# Antibody design against a DUF3791 domain-containing protein from Bacteroidales

Target sequence: MSVQRKPDMQHLPPDIDRILLGGRIGIIANAIAGKLDIDSVRALELFYESETCKHLHDKTTGLYLFGDLYIAEEFLQELQKRQ

Starting heavy (HC) and light (LC) variable domains, each numbered sequentially: VH: EVQLVQSGPELKKPGASVKVSCKASGYNFLVYRMNWVRQAPGQGLEWMGWIDTYSGTPTYADDFKGRFVFSLDTSVSTAYLQISSLKAEDTAVYYCERFDNPGNWGQGTLVTVSS VL: DIQVTQSPSSLSASVGDRVTITCITSTDVAKILNWYQQKPGKVPKLLISGASTLQPGVPSRFSGSGSGTDFTLTISSLQPEDVATYYCLQIYDYVLTFGQGTKVEIK

Computed backbone of the complex, before any changes:
């Protein structure tokens, strides 16, 4: 039996960070899509699997404190390093 | 070098509005979010919120949801704080700040609200 | 919102004294807490990031420690130029919170 996938958002202060972060990730993916000239869904898939996205979710890195374009540029640098 | 230059002091009557500007230079304005901090006379620092300079999306601390509005003019690398329906308790120094390492603060803008 | 309680609210000490300032957070913030110094009439200045990382140009008599909910700023030997108000800031949450401040004076 699987547990609930969508907890009570009204009473979950830690989950509000995930909601706000989800909105940011959409904006970041659109910036990436524009820079790479690819569609937004593909940019989102690439970003989701990136180390940049992992660091964005890890509050100890401090990355989430930076602007959306900064995070998009961090991802683009990560891609360049994989060449 | 990074610089944040704020508009000059304001003297206002209750019920008026004020718009404080913060002009950034020395970096890519769109890359870093802009924070606003209030300090009432003789009081501590209060974080008011921030605005993402790329998306234009603001986040307000609970006490600043309402009469306080963050905005941008990216063509001149400038962030704005607008306060409407001014009250005497809005008298304070308002700082813009780029929270990064090591951080850069504007010089502050004194807004005085008195009848 | 995460509450941050700073103590003491003020202190007076002699040159050369060891000064300790404490911040307690209502929720575990790991090490995601900064310390700021504001000298009279000046803008605030970042002293310590990440609970313990001393910023460039900050004298080595300043140090920070702590993790979780209990954080300490220490001045090992107070100097006249350290007269200021000190603030902690939790930056763990998406809504940031300053402590109330600690005013440090020389006797």
């Amino acid at each position: 039996m699987s547990v609930q996938r969508k907890p009570d958002m009204q009473h979950l202060p830690p989950d509000i960070d995930r909601i706000l972060l989800g909105g940011r990730i959409g904006i970041i993916a659109n910036a990436i899509a524009g820079k790479l000239d690819i569609d937004s869904v593909r940019a989102l898939e690439l970003f989701y699997e990136s180390e940049t996205c992992k660091h964005l979710h890890d509050k100890t890195t401090g990355l989430y404190l930076f602007g959306d374009l900064y995070i998009a540029e961090e991802f683009l640098q990560e891609l360049q390093k994989r060449q | 070098e990074v610089q944040l230059v704020q508009s000059g002091p304001e003297l206002k009557k209750p019920g008026a509005s004020v718009k404080v500007s913060c002009k950034a230079s020395g970096y890519n304005f769109l890359v870093y979010r802009m924070n606003w901090v209030r300090q009432a006379p003789g009081q501590g620092l209060e974080w008011m919120g921030w605005i993402d300079t790329y998306s234009g999306t603001p986040t307000y601390a609970d006490d600043f949801k309402g009469r306080f509005v963050f905005s941008l003019d990216t063509s001149v690398s400038t962030a704005y704080l607008q306060i409407s329906s001014l009250k005497a308790e809005d008298t304070a120094v308002y700082y813009c700040e780029r929270f990064d390492n090591p951080g850069n603060w504007g010089q502050g803008t004194l807004v005085t609200v008195s009848s | 919102d995460i509450q941050v309680t700073q103590s003491p609210s003020s202190l007076s000490a002699s040159v050369g004294d060891r000064v300790t300032i404490t911040c307690i957070t209502s929720t575990d913030v790991a090490k995601i807490l900064n310390w700021y110094q504001q000298k009279p009439g000046k803008v605030p200045k970042l002293l310590i990031s990440g609970a313990s990382t001393l910023q460039p140009g900050v004298p080595s008599r300043f140090s920070g420690s702590g993790s979780g909910t209990d954080f300490t700023l220490t001045i090992s030997s107070l100097q006249p130029e350290d007269v200021a108000t000190y603030y902690c800031l939790q930056i763990y949450d998406y809504v940031l919170t300053f402590g109330q401040g600690t005013k440090v004076e020389i006797k």

All structures and binding outcomes here come from computation, not from measurement.

## The HC loops facing target Tyr70 and Ile27

True or false: leucine in place of HC Tyr32 would outperform the starting design?

Prediction: false, it binds less well. This CDR-H1 tyrosine rests against target Phe66 and Tyr70, and with leucine no reliable pose emerges. A flat ring probably suits these aromatic neighbors better than a branched chain.

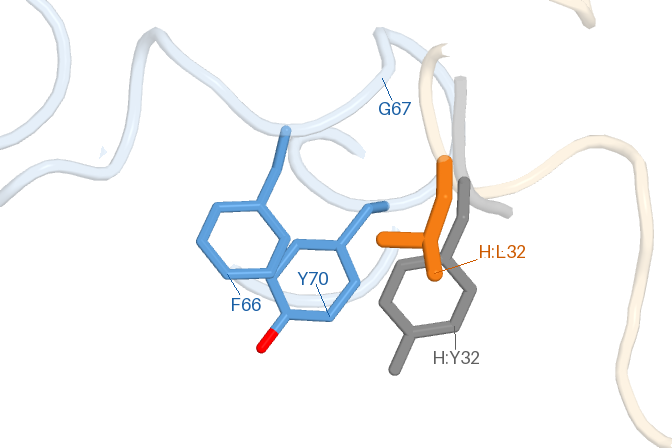
Leucine in place of HC Tyr32 near target Phe66 and Tyr70, with the old side chain gray, the new one orange and the target's residues blue. The close-ups each come from a single predicted structure, whose polar contacts are dashed; the text follows the consensus of the predictions, so the two can differ.

Is binding worse or better with threonine in place of HC Val31?

Prediction: far better, and this becomes the current lead. Both residues lie against target Tyr70, but the pose shifts, bringing HC Arg33 against target Gly67 and HC Phe99 against target Phe66. Threonine trades a methyl for a hydroxyl, and the gain may come from the repositioning.

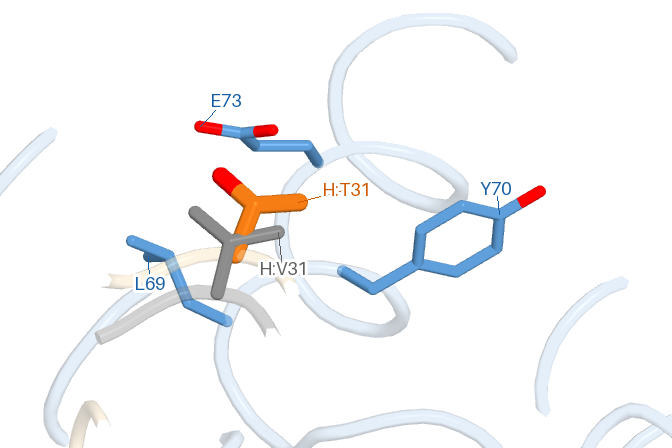
Threonine in place of HC Val31, with target Leu69, Tyr70 and Glu73.

Does arginine in place of HC Ser55 raise, lower or preserve binding?

Prediction: it lowers it sharply. The small CDR-H2 serine sits against target Ile27, whereas the variant has no dependable pose. A long, charged side chain may fit poorly beside that hydrophobic helix residue.

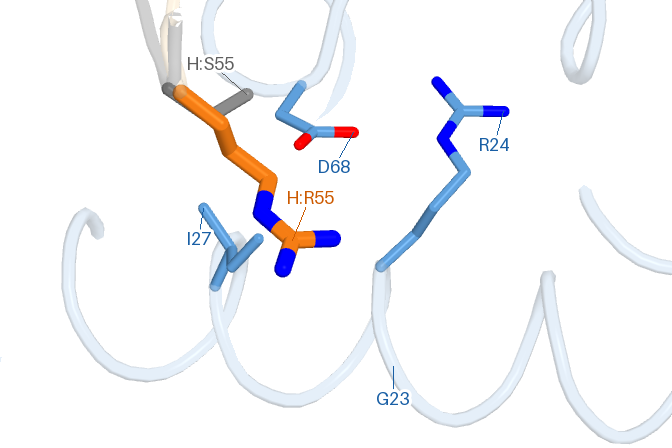
Arginine in place of HC Ser55, overlaid on the earlier pose, with target Arg24, Ile27 and Asp68.

Suppose we put isoleucine in place of HC Tyr54 and glycine in place of LC Asp93. What happens?

Prediction: binding probably weakens greatly. In the current lead, the tyrosine covers target Ile27, Ala31 and Leu69, while the CDR-L3 aspartate lies near the like charge of target Asp17. The variant cannot be placed with confidence, and this step cannot divide the blame between the swaps.

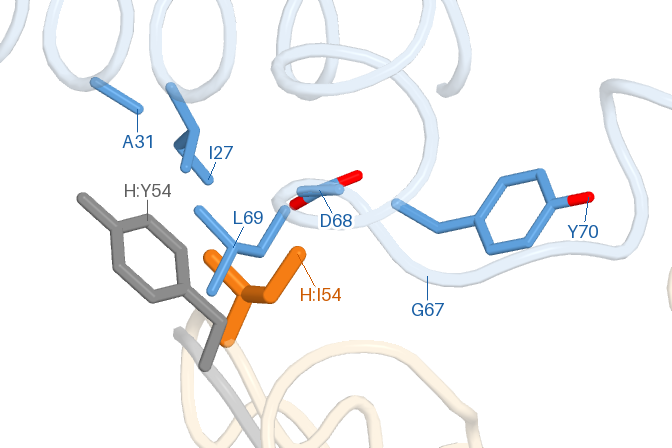
Isoleucine in place of HC Tyr54, overlaid on the earlier pose, with target Ile27, Ala31 and Leu69.

## The target's Leu65–Phe66 patch and its flanks

True or false: tryptophan in place of HC Phe99 would beat the current lead?

Prediction: false, the two roughly tie, so phenylalanine stays. Either CDR-H3 ring lies against target Leu65 and Phe66. HC Thr31 gains contact with target Leu69, but HC Arg33 loses its hydrogen bond to the target's Leu65 backbone, so gains and losses may cancel.

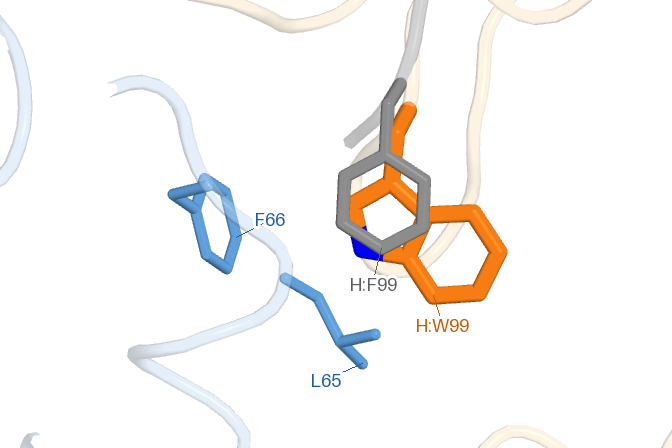
Tryptophan in place of HC Phe99, with target Leu65 and Phe66.

Is binding worse or better with just glycine in place of LC Asp93?

Prediction: far worse, despite removing the like charge near target Asp17. Glycine only grazes target Asp17, Lys59 and Tyr64, and the HC contacts with target Gly67 and Phe66 gained earlier disappear, though others form. Its flexibility may unsettle the loop. This swap alone could account for the earlier pair's loss.

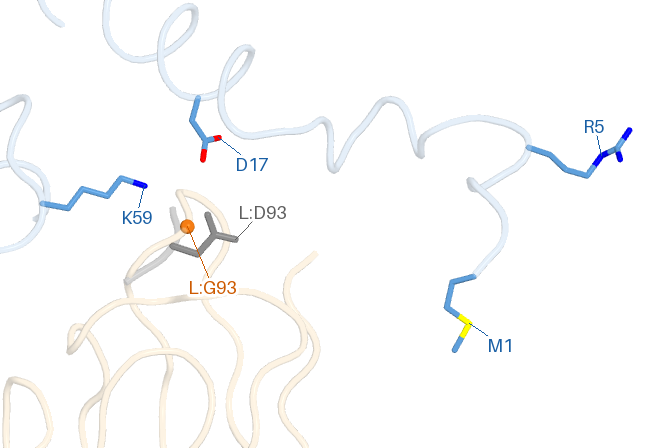
Glycine in place of LC Asp93, with target Asp17 and Lys59.

Does threonine in place of HC Arg33 raise, lower or preserve binding?

Prediction: it lowers it. Arginine lies along target Leu65, Phe66 and Gly67 and hydrogen-bonds to the Leu65 backbone, but approaches the positive target Arg24. Threonine removes that like charge and keeps the bond, yet packs only against Phe66. The lost packing may outweigh the relief.

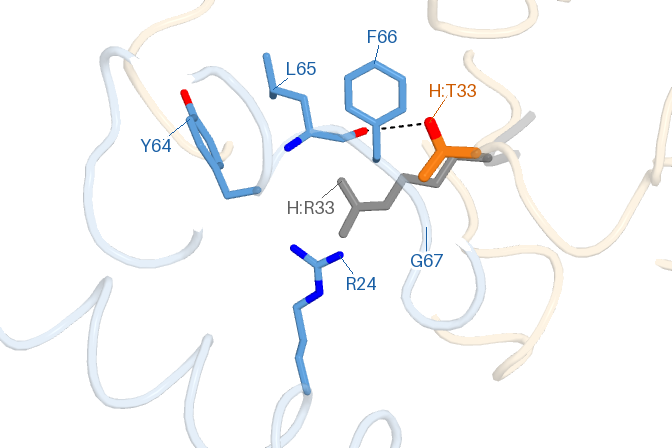
Threonine in place of HC Arg33, with target Arg24, Leu65, Phe66 and Gly67.

Suppose we introduce aspartate in place of HC Tyr54. What happens?

Prediction: binding likely becomes much weaker. The ring spanning target Ile27, Ala31 and Leu69 is gone, and no trustworthy pose remains. A short, charged side chain is presumably a poor cover for this hydrophobic patch.

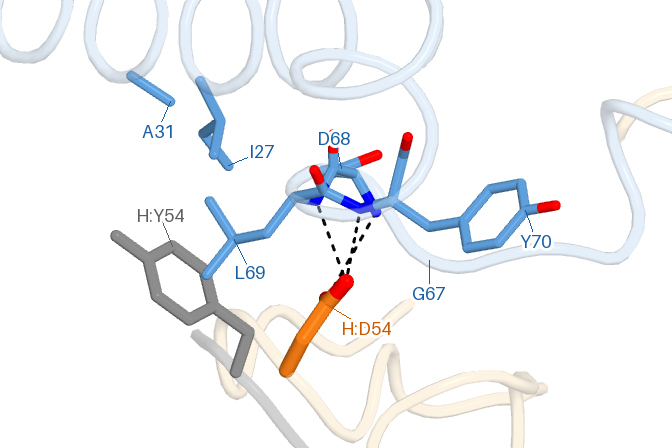
Aspartate in place of HC Tyr54, with target Ile27, Ala31 and Leu69.

True or false: asparagine in place of HC Arg33, together with tryptophan in place of HC Phe99, would outperform the current lead?

Prediction: true, and both swaps carry forward. Asparagine gives up arginine's packing but keeps the bond to the target's Leu65 backbone, with no like charge near target Arg24. Tryptophan retains the contacts with target Leu65 and Phe66.

Tryptophan alone only ties and costs that bond, so asparagine seems to be a better partner for it than arginine. Asparagine is never tried alone.

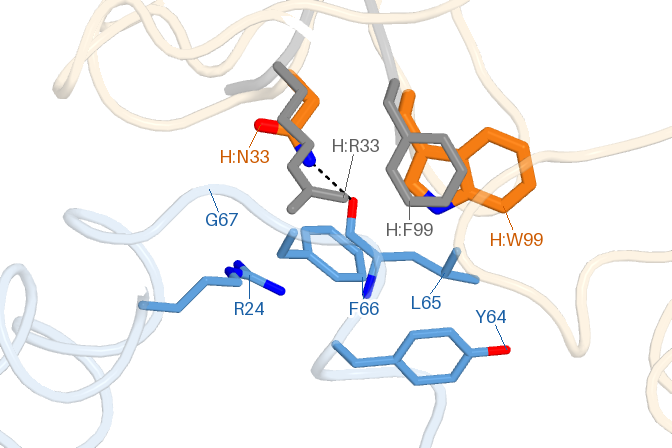
Asparagine in place of HC Arg33 and tryptophan in place of HC Phe99, with target Arg24, Leu65 and Phe66.

## The LC loops facing target Lys59 and Tyr64

Is binding worse or better with serine in place of LC Ile32?

Prediction: better, and the variant becomes the current lead. The CDR-L1 isoleucine presses on target Lys59, which serine merely brushes. LC Asp93 now forms a salt bridge with that lysine, and the backbones of LC Asp93 and Tyr94 hydrogen-bond to target Tyr64, while LC Ile91 loses its bond there. Removing bulk appears to make room for these polar pairings.

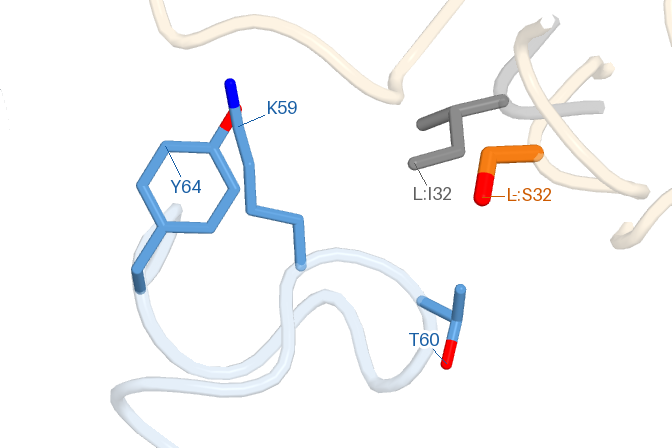
Serine in place of LC Ile32, with target Lys59, Thr60 and Tyr64.

Does serine in place of LC Leu96 raise, lower or preserve binding?

Prediction: it lowers it. The CDR-L3 leucine nestles against target Leu65, while serine makes no lasting contact. HC Trp50 also loses its hold on Leu65, and although LC Ile91 moves in, the hydrophobic enclosure is probably poorer.

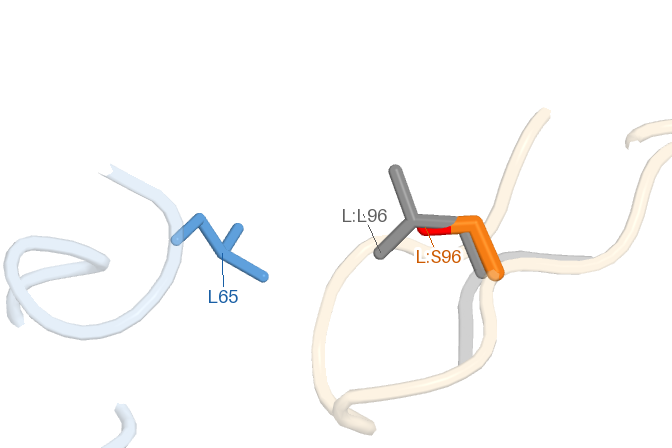
Serine in place of LC Leu96, with target Leu65.

Suppose we try valine in place of LC Ile91. What happens?

Prediction: probably little change in binding, and isoleucine stays. Both side chains only skim target Leu65, so one carbon fewer seems to matter little.

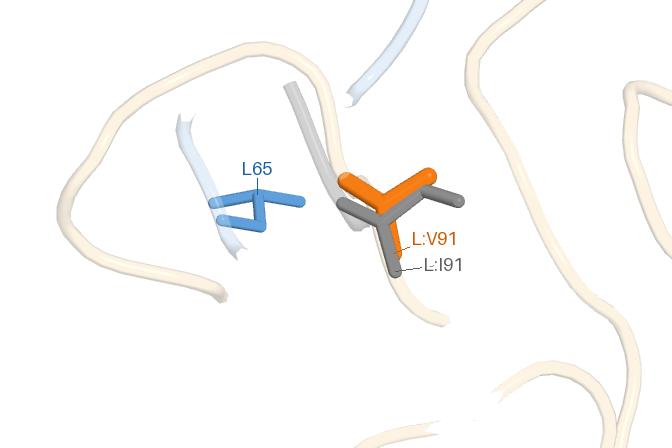
Valine in place of LC Ile91, with target Leu65.

True or false: tryptophan in place of LC Tyr94 would outdo the current lead?

Prediction: false, they are about level, and tyrosine is kept. The larger ring still touches target Tyr64 and also reaches target Leu20, Leu21 and Arg24, but the backbone hydrogen bond to Tyr64 is lost. The extra packing may simply offset it.

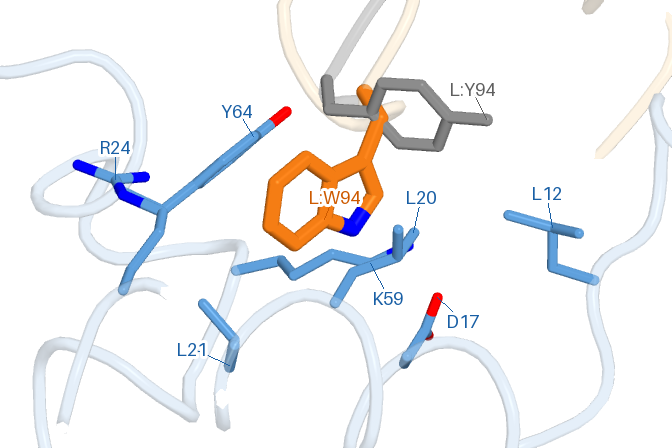
Tryptophan in place of LC Tyr94, with target Leu20, Leu21, Arg24 and Tyr64.

## The HC loops beside target Phe66

Is binding worse or better with tyrosine in place of HC Asn33?

Prediction: much worse. The ring lies along target Leu65, Phe66 and Gly67 but forfeits asparagine's hydrogen bond. The salt bridge to target Lys59 also vanishes, as do the bonds from LC Asp93 and Tyr94 to target Tyr64. A rigid, bulky ring may push the wider interface out of alignment.

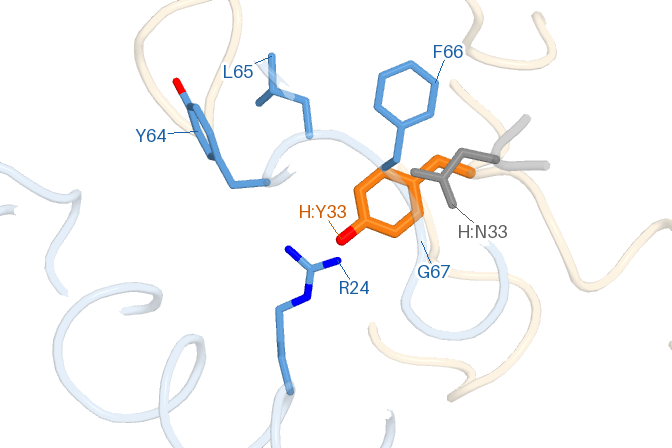
Tyrosine in place of HC Asn33, with target Tyr64, Leu65, Phe66 and Gly67.

Does asparagine in place of HC Asp100 raise, lower or preserve binding?

Prediction: it roughly preserves it, and aspartate stays. Either CDR-H3 residue scarcely meets target Phe66, so the charge seems unimportant here.

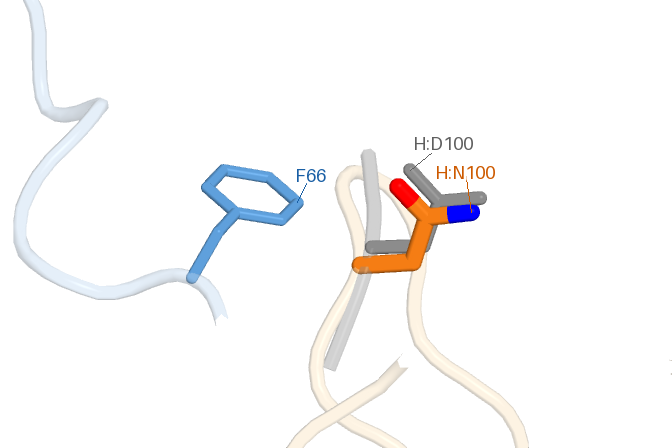
Asparagine in place of HC Asp100, with target Phe66.

## What this target wants

The best design carries HC Thr31, Asn33 and Trp99 with LC Ser32. Its interface is modelled confidently, and it is predicted to bind far better than the starting design.

Final sequences: VH: EVQLVQSGPELKKPGASVKVSCKASGYNFLTYNMNWVRQAPGQGLEWMGWIDTYSGTPTYADDFKGRFVFSLDTSVSTAYLQISSLKAEDTAVYYCERWDNPGNWGQGTLVTVSS VL: DIQVTQSPSSLSASVGDRVTITCITSTDVAKSLNWYQQKPGKVPKLLISGASTLQPGVPSRFSGSGSGTDFTLTISSLQPEDVATYYCLQIYDYVLTFGQGTKVEIK

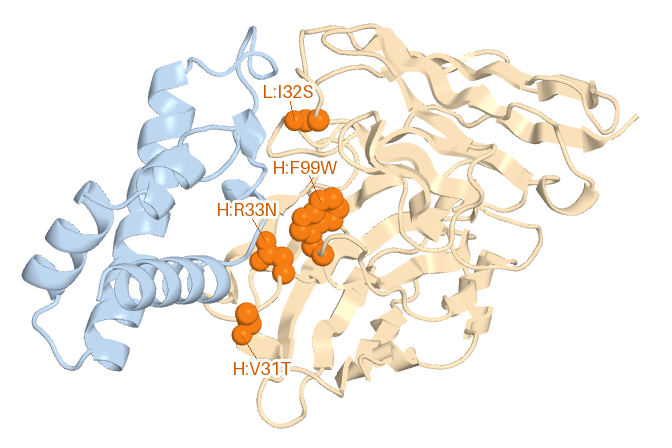
The final complex, with the target pale blue, the binder pale orange and the side chains that differ from the start as orange spheres.

The predictions favor a hydrophobic pocket for target Leu65, built from HC Trp50, LC Leu96 and an aromatic ring at HC 99 that also meets target Phe66. They favor threonine at HC 31 and tyrosine at HC 32 against target Tyr70, and tyrosine at HC 54 over target Ile27, Ala31 and Leu69, with a small serine at HC 55.

Among polar contacts, they favor asparagine at HC 33, alongside HC Trp99, bonding to the target's Leu65 backbone. HC Asp52 bonds to the backbone of target Asp68, though it is never varied. A small serine at LC 32 accompanies the salt bridge from LC Asp93 to target Lys59, while the backbone of LC 92–94 bonds to target Tyr64.

LC 91, LC 94 and HC 100 tolerate the conservative swaps tried. The predictions argue against leucine at HC 32, threonine or tyrosine at HC 33, aspartate at HC 54, arginine at HC 55, glycine at LC 93 and serine at LC 96. Neither adding contacts nor removing a like charge is enough by itself to ensure better predicted binding.